User: The target is a DUF4258 domain-containing protein: MNKIRFEVRSTLDVMIRTTEEYWELITELKHPIIKKYENEVKETLQDPDEVRVSKKDSTVFLYYKQYRRLKMRYICVLTKRLNSEGFIISAYLADKIKKGNIIWQKKS

The starting nanobody is: QVQLVESGGGLVQPGGSLRLSCAASGRIDDDFEMNWVRQPPGKGLEWVSGIILISDFPTYADSVEGRFTIIRDNDKKMVYLQMTSLKTEDTAVYYCARADLMSGRRDYEGQGTQVTVSS

Predicted starting complex, target first:
Amino acid sequence: MNKIRFEVRSTLDVMIRTTEEYWELITELKHPIIKKYENEVKETLQDPDEVRVSKKDSTVFLYYKQYRRLKMRYICVLTKRLNSEGFIISAYLADKIKKGNIIWQKKS
Amino acid sequence: QVQLVESGGGLVQPGGSLRLSCAASGRIDDDFEMNWVRQPPGKGLEWVSGIILISDFPTYADSVEGRFTIIRDNDKKMVYLQMTSLKTEDTAVYYCARADLMSGRRDYEGQGTQVTVSS
Repeated sequence: MNKIRFEVRSTLDVMIRTTEEYWELITELKHPIIKKYENEVKETLQDPDEVRVSKKDSTVFLYYKQYRRLKMRYICVLTKRLNSEGFIISAYLADKIKKGNIIWQKKS
Repeated sequence: QVQLVESGGGLVQPGGSLRLSCAASGRIDDDFEMNWVRQPPGKGLEWVSGIILISDFPTYADSVEGRFTIIRDNDKKMVYLQMTSLKTEDTAVYYCARADLMSGRRDYEGQGTQVTVSS
């Protein structure tokens, strides 16, 4: 049974989801450090500092949020939009925002 | 369930190149991501690269980015891993895996293919 692990509405007003099995791919294989930051992944989607679109694929969006307790590193959540829905395809820690073109920035 | 068959491994000197192949027994449709994972001697599985089939969007582990290229051949139902600038730490059994983009369910039933990088 393919069970939804979580689903959140992103700052771009898109419902973004992941399943138990896909979350395992990310946290057991792709980027194990993310296993302890599930809540921050959700927060990064809901209230990012910045969102970028992939230069290679206009349906791939990168959500970035900087965290003081992570030594000012960013959590990046990589998503794929299909029709009106979004899916997490990766999540990782980054020292800098490097990829994509800015399409949204938080105003403070 | 699809069966996946890896091939193309071998013995190569550091700095060399190899191309791995992954053949699926059934249709590969656009709802999937194809992945390469590897198991170095005495260690656990390590993700290497993936490609989202609907968009032809590749991703890479930091350790291989710039040296490895994942390639899709739609007509042949094949995925390849072109490896260049090989290092001794790339020595591993390499497996391909299919993941459903919506669910993340993974299929990796193959035997793997051995890559050995040694002088």

What does the site look like?

Model: All structures and outcomes here are computed, not measured, and real binding may differ. Numbering is sequential along each chain, with no antibody scheme.

The target offers helical residues, including E21, Y22, L25, L29 and K30, and strand residues, including K80, L82, F87 and I89. Binder E33 hydrogen-bonds to target Y22 and forms a salt bridge with target K30. Binder W47 rests against target L29 and K30, while binder I52, M102 and R106 cover target I89, F87 and L25, respectively. This design is the current lead until a variant outranks it.

User: What do E33R and R105S do together?

Model: The variant is predicted to bind worse. Originally, E33 in CDR1 holds target Y22 and K30, and R105 in CDR3 has a backbone hydrogen bond with target E21. The variant cannot be placed reliably, so its contacts are unknown. Arginine might repel target K30, but the edits are not separated.

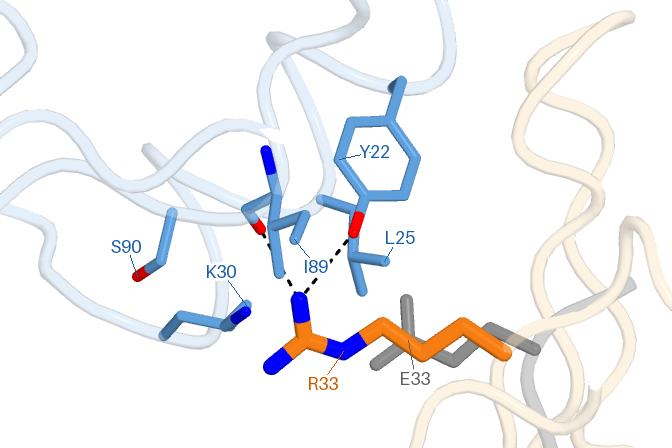
E33R is shown with the old side chain gray, the new one orange, and target residues including Y22 and K30 blue. Each close-up shows one of several predicted models, with close polar atoms joined by dashes; the text counts only contacts that most of the models share.

User: And R105K alone?

Model: Computed binding is about unchanged. Lysine keeps the charge but loses the backbone bond with target E21 and finds no lasting partner, suggesting that this bond is dispensable.

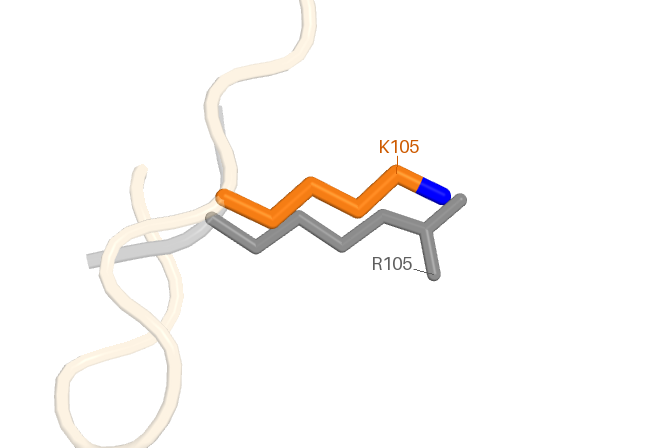
R105K is shown with the old binder overlaid on the new pose and no target residue near enough to draw.

User: What about S55D, in CDR2?

Model: The calculation has no real preference. Serine hydrogen-bonds to target D57, whereas aspartate makes no stable contact. Two acids would tend to avoid each other, yet losing the bond has little apparent cost.

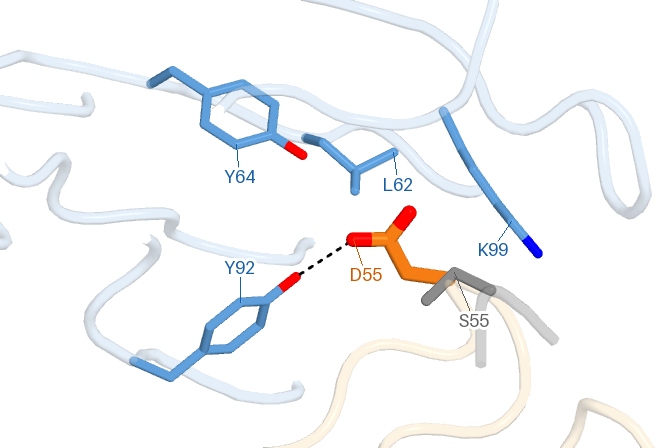
S55D appears with target L62, Y64, Y92 and K99, the old binder overlaid on the new pose.

User: How does D31G fare?

Model: It is predicted to bind better and becomes the current lead. The CDR1 aspartate has no steady partner, and glycine only grazes target L82. The gains lie in CDR3, where A99 settles against target Y22, and L101 against target Y22 and K80. Removing a charged side chain may let the loops sit closer.

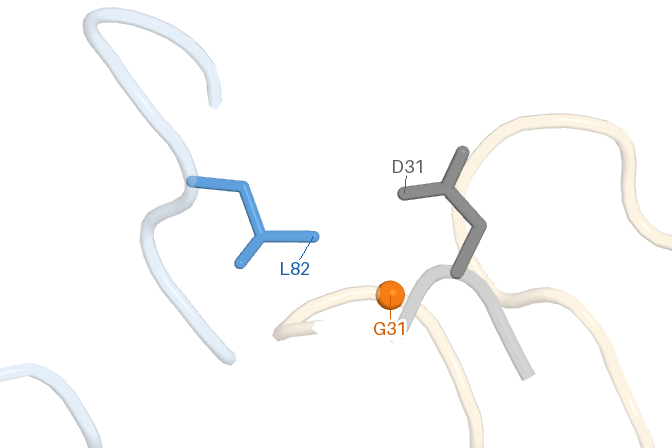
D31G is shown beside target L82.

User: What happens with N35Y and I54S?

Model: Computed binding goes up, and both edits join the current lead. Binder N35 only brushes target L25 and K30, while the larger tyrosine packs against that leucine. In CDR2, serine turns a glancing contact with target K80 into a hydrogen bond, and binder D30 gains a salt bridge to the same lysine. Both matches make chemical sense, but neither edit can take sole credit.

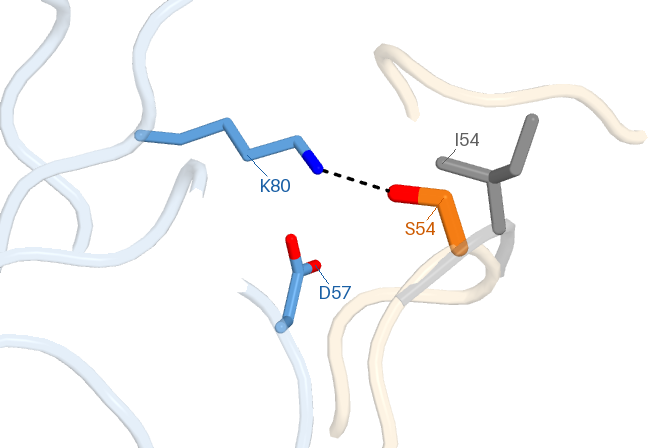
I54S appears with target D57 and K80.

User: And I52F with R106K?

Model: This variant is expected to be a weaker binder. Binder I52 touches target K80 and I89; phenylalanine keeps only I89. Binder R106 lies along target E21 and L25, with a backbone hydrogen bond and salt bridge to E21, whereas lysine merely skims that helix. Binder D30 also loses its salt bridge. Either edit could be responsible.

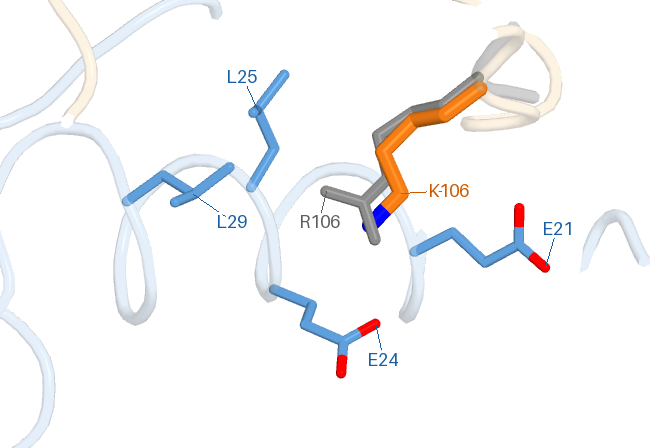
R106K is shown with target E21, E24, L25 and L29.

User: What does R106L do?

Model: It is about as likely to bind, by the model, so the current lead keeps arginine. Leucine gives up both polar bonds to target E21 but still lies against E21 and L25. Nonpolar contact may therefore matter more here than charge.

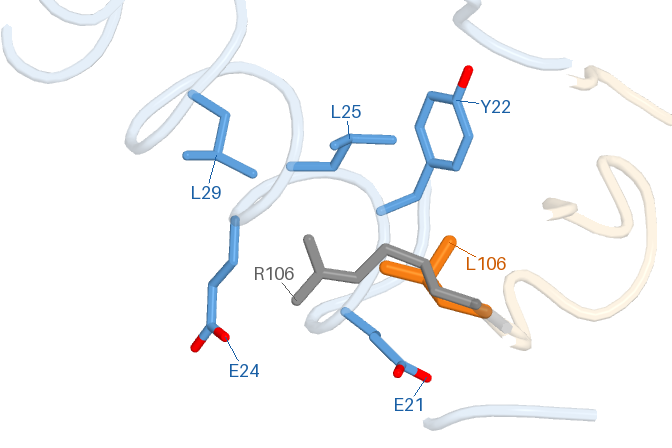
R106L appears with target E21, Y22, E24, L25 and L29.

User: How about E33Y with L101W?

Model: Computed binding goes down sharply. Tyrosine contacts target L25 and K30 and hydrogen-bonds to the latter, but gives up glutamate's salt bridge and its bond to target Y22. Tryptophan keeps target Y22 and K80 while trading I89 for F87. Binder D30 loses target K80, and binder F57 loses target L62. Two bulky rings may crowd the interface, though their separate effects are unclear.

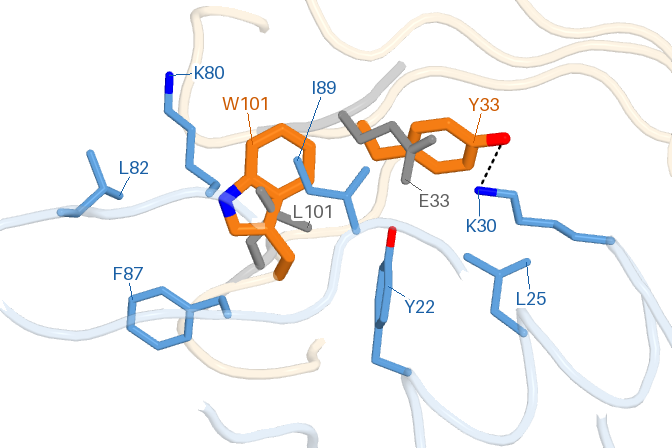
L101W and E33Y are shown among target Y22, K30, K80, F87 and I89.

User: And Y35P?

Model: It is strongly disfavored by the calculation. Proline loses tyrosine's contact with target L25. Binder A99 also leaves target Y22, and binder R106 loses its packing and backbone bond with target E21, although binder W47 gains target H31. Lacking a backbone NH, proline may also disturb the strand following CDR1.

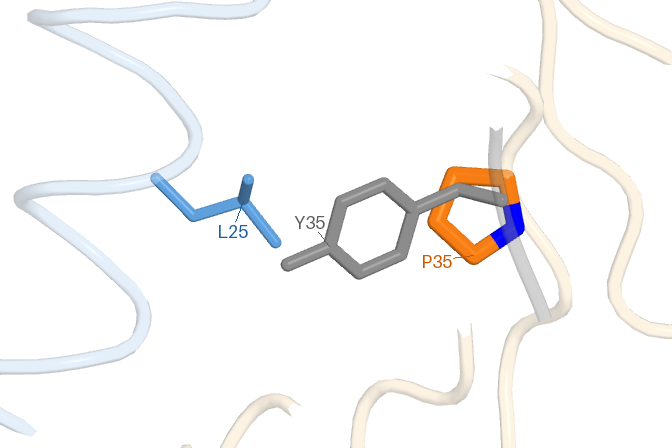
Y35P appears beside target L25.

User: What comes of D56S with S103A?

Model: Predicted binding stays level, and neither edit is kept. Binder position 56 loosens its contact with target K56. Position 103 loses its main-chain hydrogen bond with target N2, only brushing N2 and T19. Binder F57 and L101 shed some packing, but M102 and G104 gain backbone bonds with target R17 and T19, which may compensate.

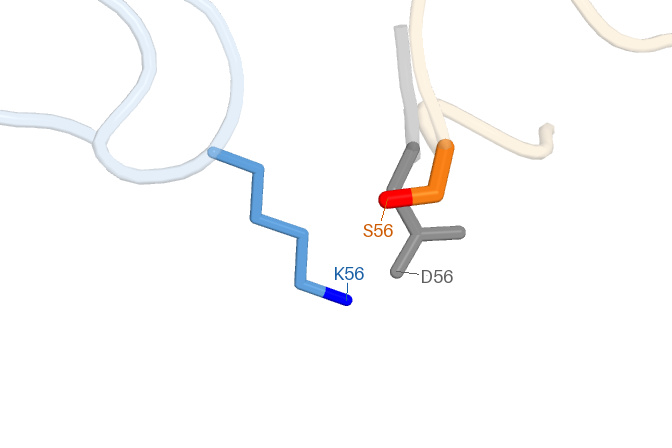
D56S is shown beside target K56.

User: What about E33W by itself?

Model: The variant is less likely to bind, by the model. Tryptophan leans on target K30 and I89 but replaces neither the salt bridge to K30 nor the hydrogen bond to target Y22. This spot seems to suit a carboxylate better than a large ring.

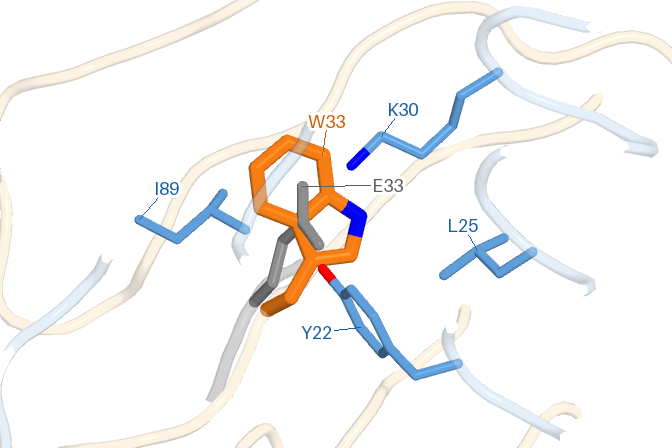
E33W appears with target Y22, L25, K30 and I89.

User: And A99T?

Model: It is predicted to bind worse. Alanine sits against target Y22, and threonine keeps that contact while adding target L25, so the contacts alone do not explain the result. A branched, partly polar side chain may fit poorly here.

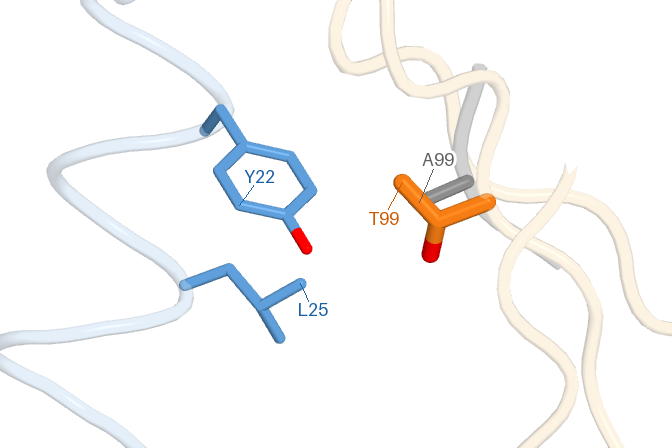
A99T is shown with target Y22 and L25.

User: How does L101M compare?

Model: Computed binding goes down. Both side chains touch target Y22, K80 and I89, so no lost partner accounts for it. Leucine's branched shape may fit better, or flexible methionine may cost more to hold still.

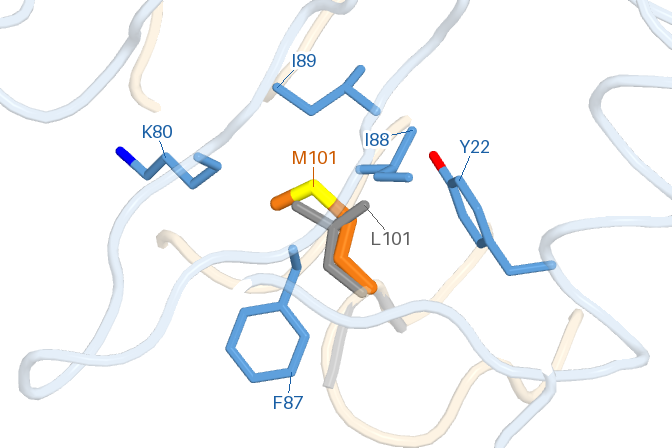
L101M appears among target Y22, K80, F87 and I89.

User: What do M102F and R106M do?

Model: The calculation disfavors the pair. Phenylalanine retains target L82 and F87 and adds a backbone bond with target R17. Methionine at 106 covers target E21, Y22 and L25 without arginine's polar bonds. Since R106L loses those bonds harmlessly, their absence is an incomplete explanation, and the cause remains unresolved.

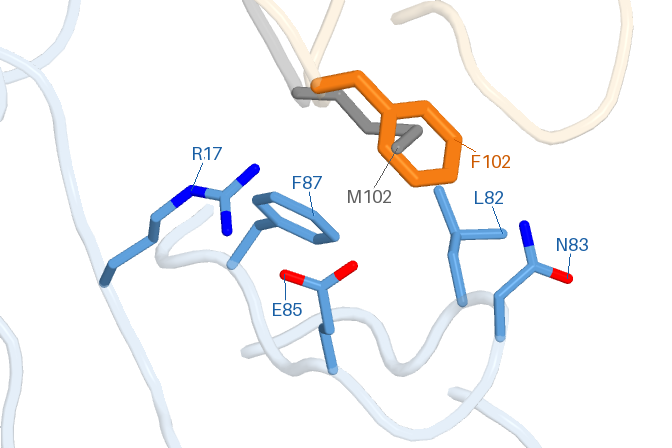
M102F is shown with target R17, L82 and F87.

User: And D56G?

Model: This is expected to be a much stronger binder, and it becomes the current lead. Glycine abandons aspartate's contact with target K56, and other contacts shift. Binder S55 hydrogen-bonds to target D57, binder F57 packs against that aspartate, and framework E65 forms a salt bridge with target K99. Binder D30 loses target K80, and binder F57 leaves target L62 and K99. The variant containing D56S also removes the charge without a gain, so glycine's backbone freedom is the likelier reason.

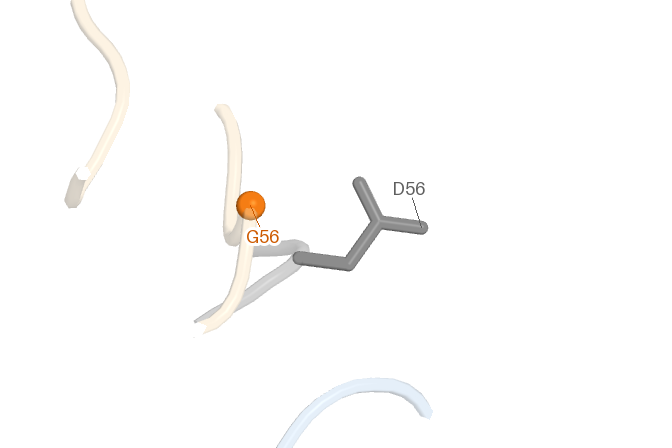
D56G is shown with the old binder overlaid on the new pose and no target residue within drawing range.

User: What about L101M with R106G?

Model: By the model, this variant is less likely to bind. Methionine keeps leucine's partners and adds target F87. Glycine loses everything R106 supplies: packing against target E21 and L25, the backbone bond, and a salt bridge now made with target E24. That loss plausibly hurts, but L101M is disfavored alone in an earlier variant, so glycine's share is uncertain.

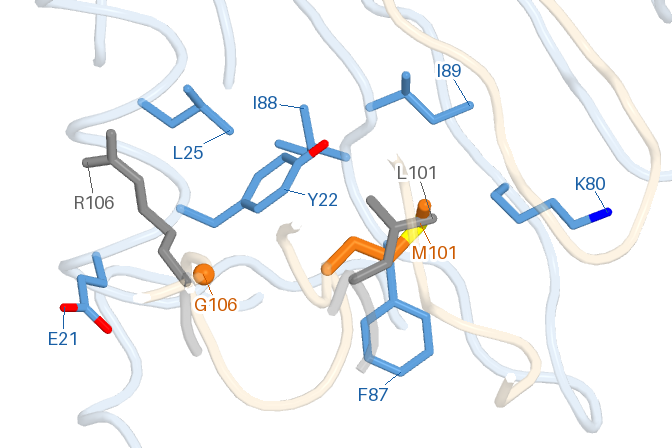
L101M and R106G appear with target E21, Y22, L25, K80, F87 and I89.

User: How does M102I fare?

Model: Computed binding holds steady, and methionine stays. Isoleucine covers the same target residues, L82 and F87, suggesting that this greasy patch accepts more than one aliphatic shape.

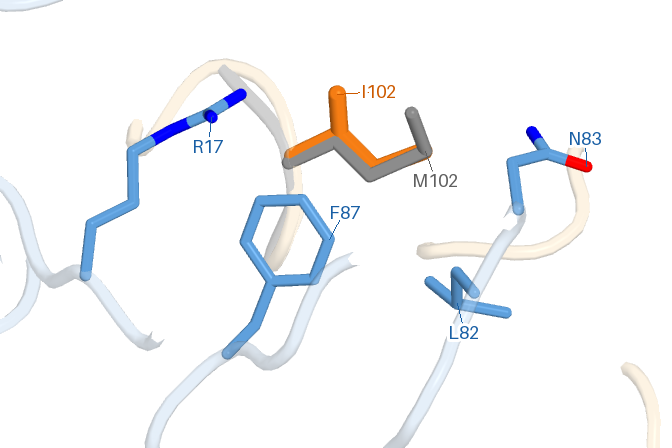
M102I is shown with target R17, L82, N83 and F87.

User: And S103G?

Model: It is expected to be a weaker binder. The main-chain bond with target N2 gives way to faint contact with N2 and T19, although binder I52 gains target K80. The variant containing S103A loses that bond without a net penalty, so extra flexibility in CDR3 may contribute here.

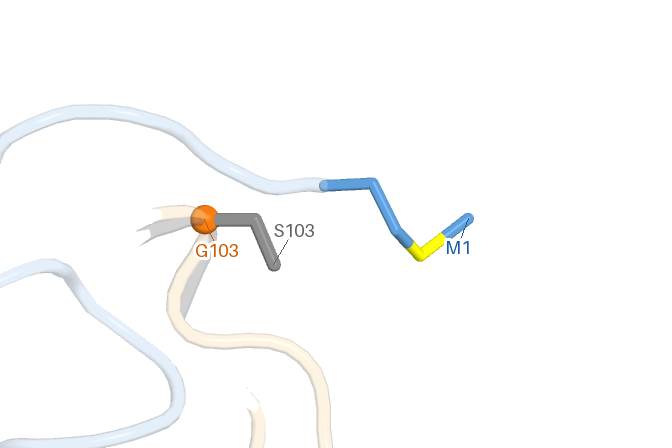
S103G appears beside target M1.

User: What does R105Y do?

Model: It is predicted to bind about equally well and is not kept. Arginine hardly reaches target E21, whereas tyrosine lies against target M1 and N2, and binder G104 gains a backbone bond with target T19. Contacts at the target's chain end may be worth little.

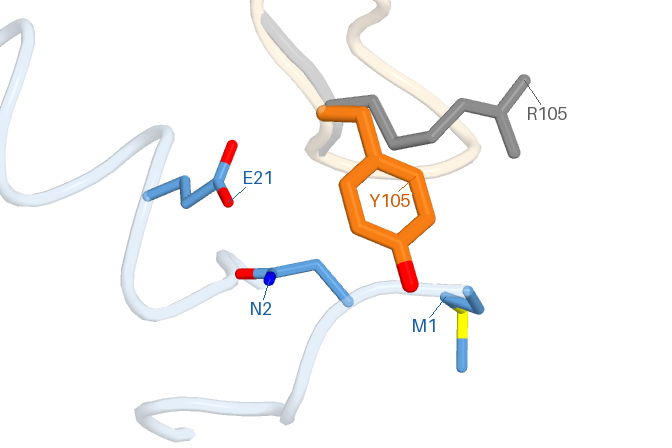
R105Y is shown with target M1, N2 and E21.

User: Which design ranks highest overall?

Model: The one carrying D31G, N35Y, I54S and D56G, which has a confidently modelled interface and is predicted to bind far better than the start: QVQLVESGGGLVQPGGSLRLSCAASGRIDDGFEMYWVRQPPGKGLEWVSGIILSSGFPTYADSVEGRFTIIRDNDKKMVYLQMTSLKTEDTAVYYCARADLMSGRRDYEGQGTQVTVSS

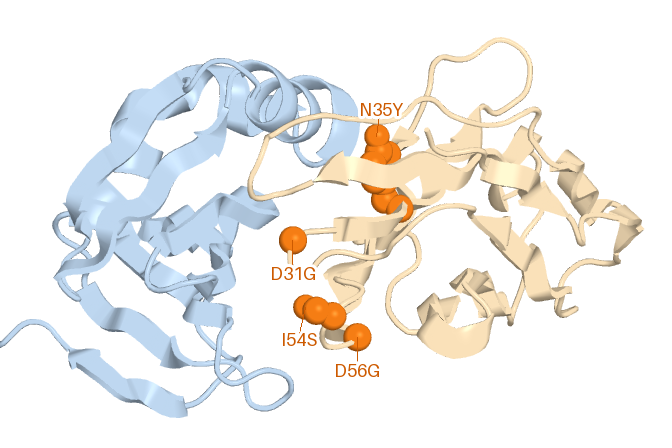
The whole final complex shows the target in pale blue, the binder in pale orange, and side chains that differ from the start as orange spheres.

User: What does this target want from a binder?

Model: Along the target's helical surface, the predictions favor binder E33 pairing with target Y22 and K30, aromatic Y35 and W47 covering target L25 and L29, and a small alanine at 99. Binder position 106 accepts arginine or leucine against target E21 and L25.

Over the target's strands, they favor binder I52 and L101 against target I89, methionine or isoleucine at 102 against target L82 and F87, and binder F57 against target V60 and L78. Glycine suits binder positions 31 and 56, apparently by helping other residues settle. Binder S103 and E65 add polar links to target N2 and K99, while binder position 105 is tolerant.

The predictions argue against large rings at binder position 33, proline at 35, threonine at 99, methionine at 101 and glycine at 103. Extra contacts alone do not reliably raise computed binding; shape and backbone fit appear to matter more.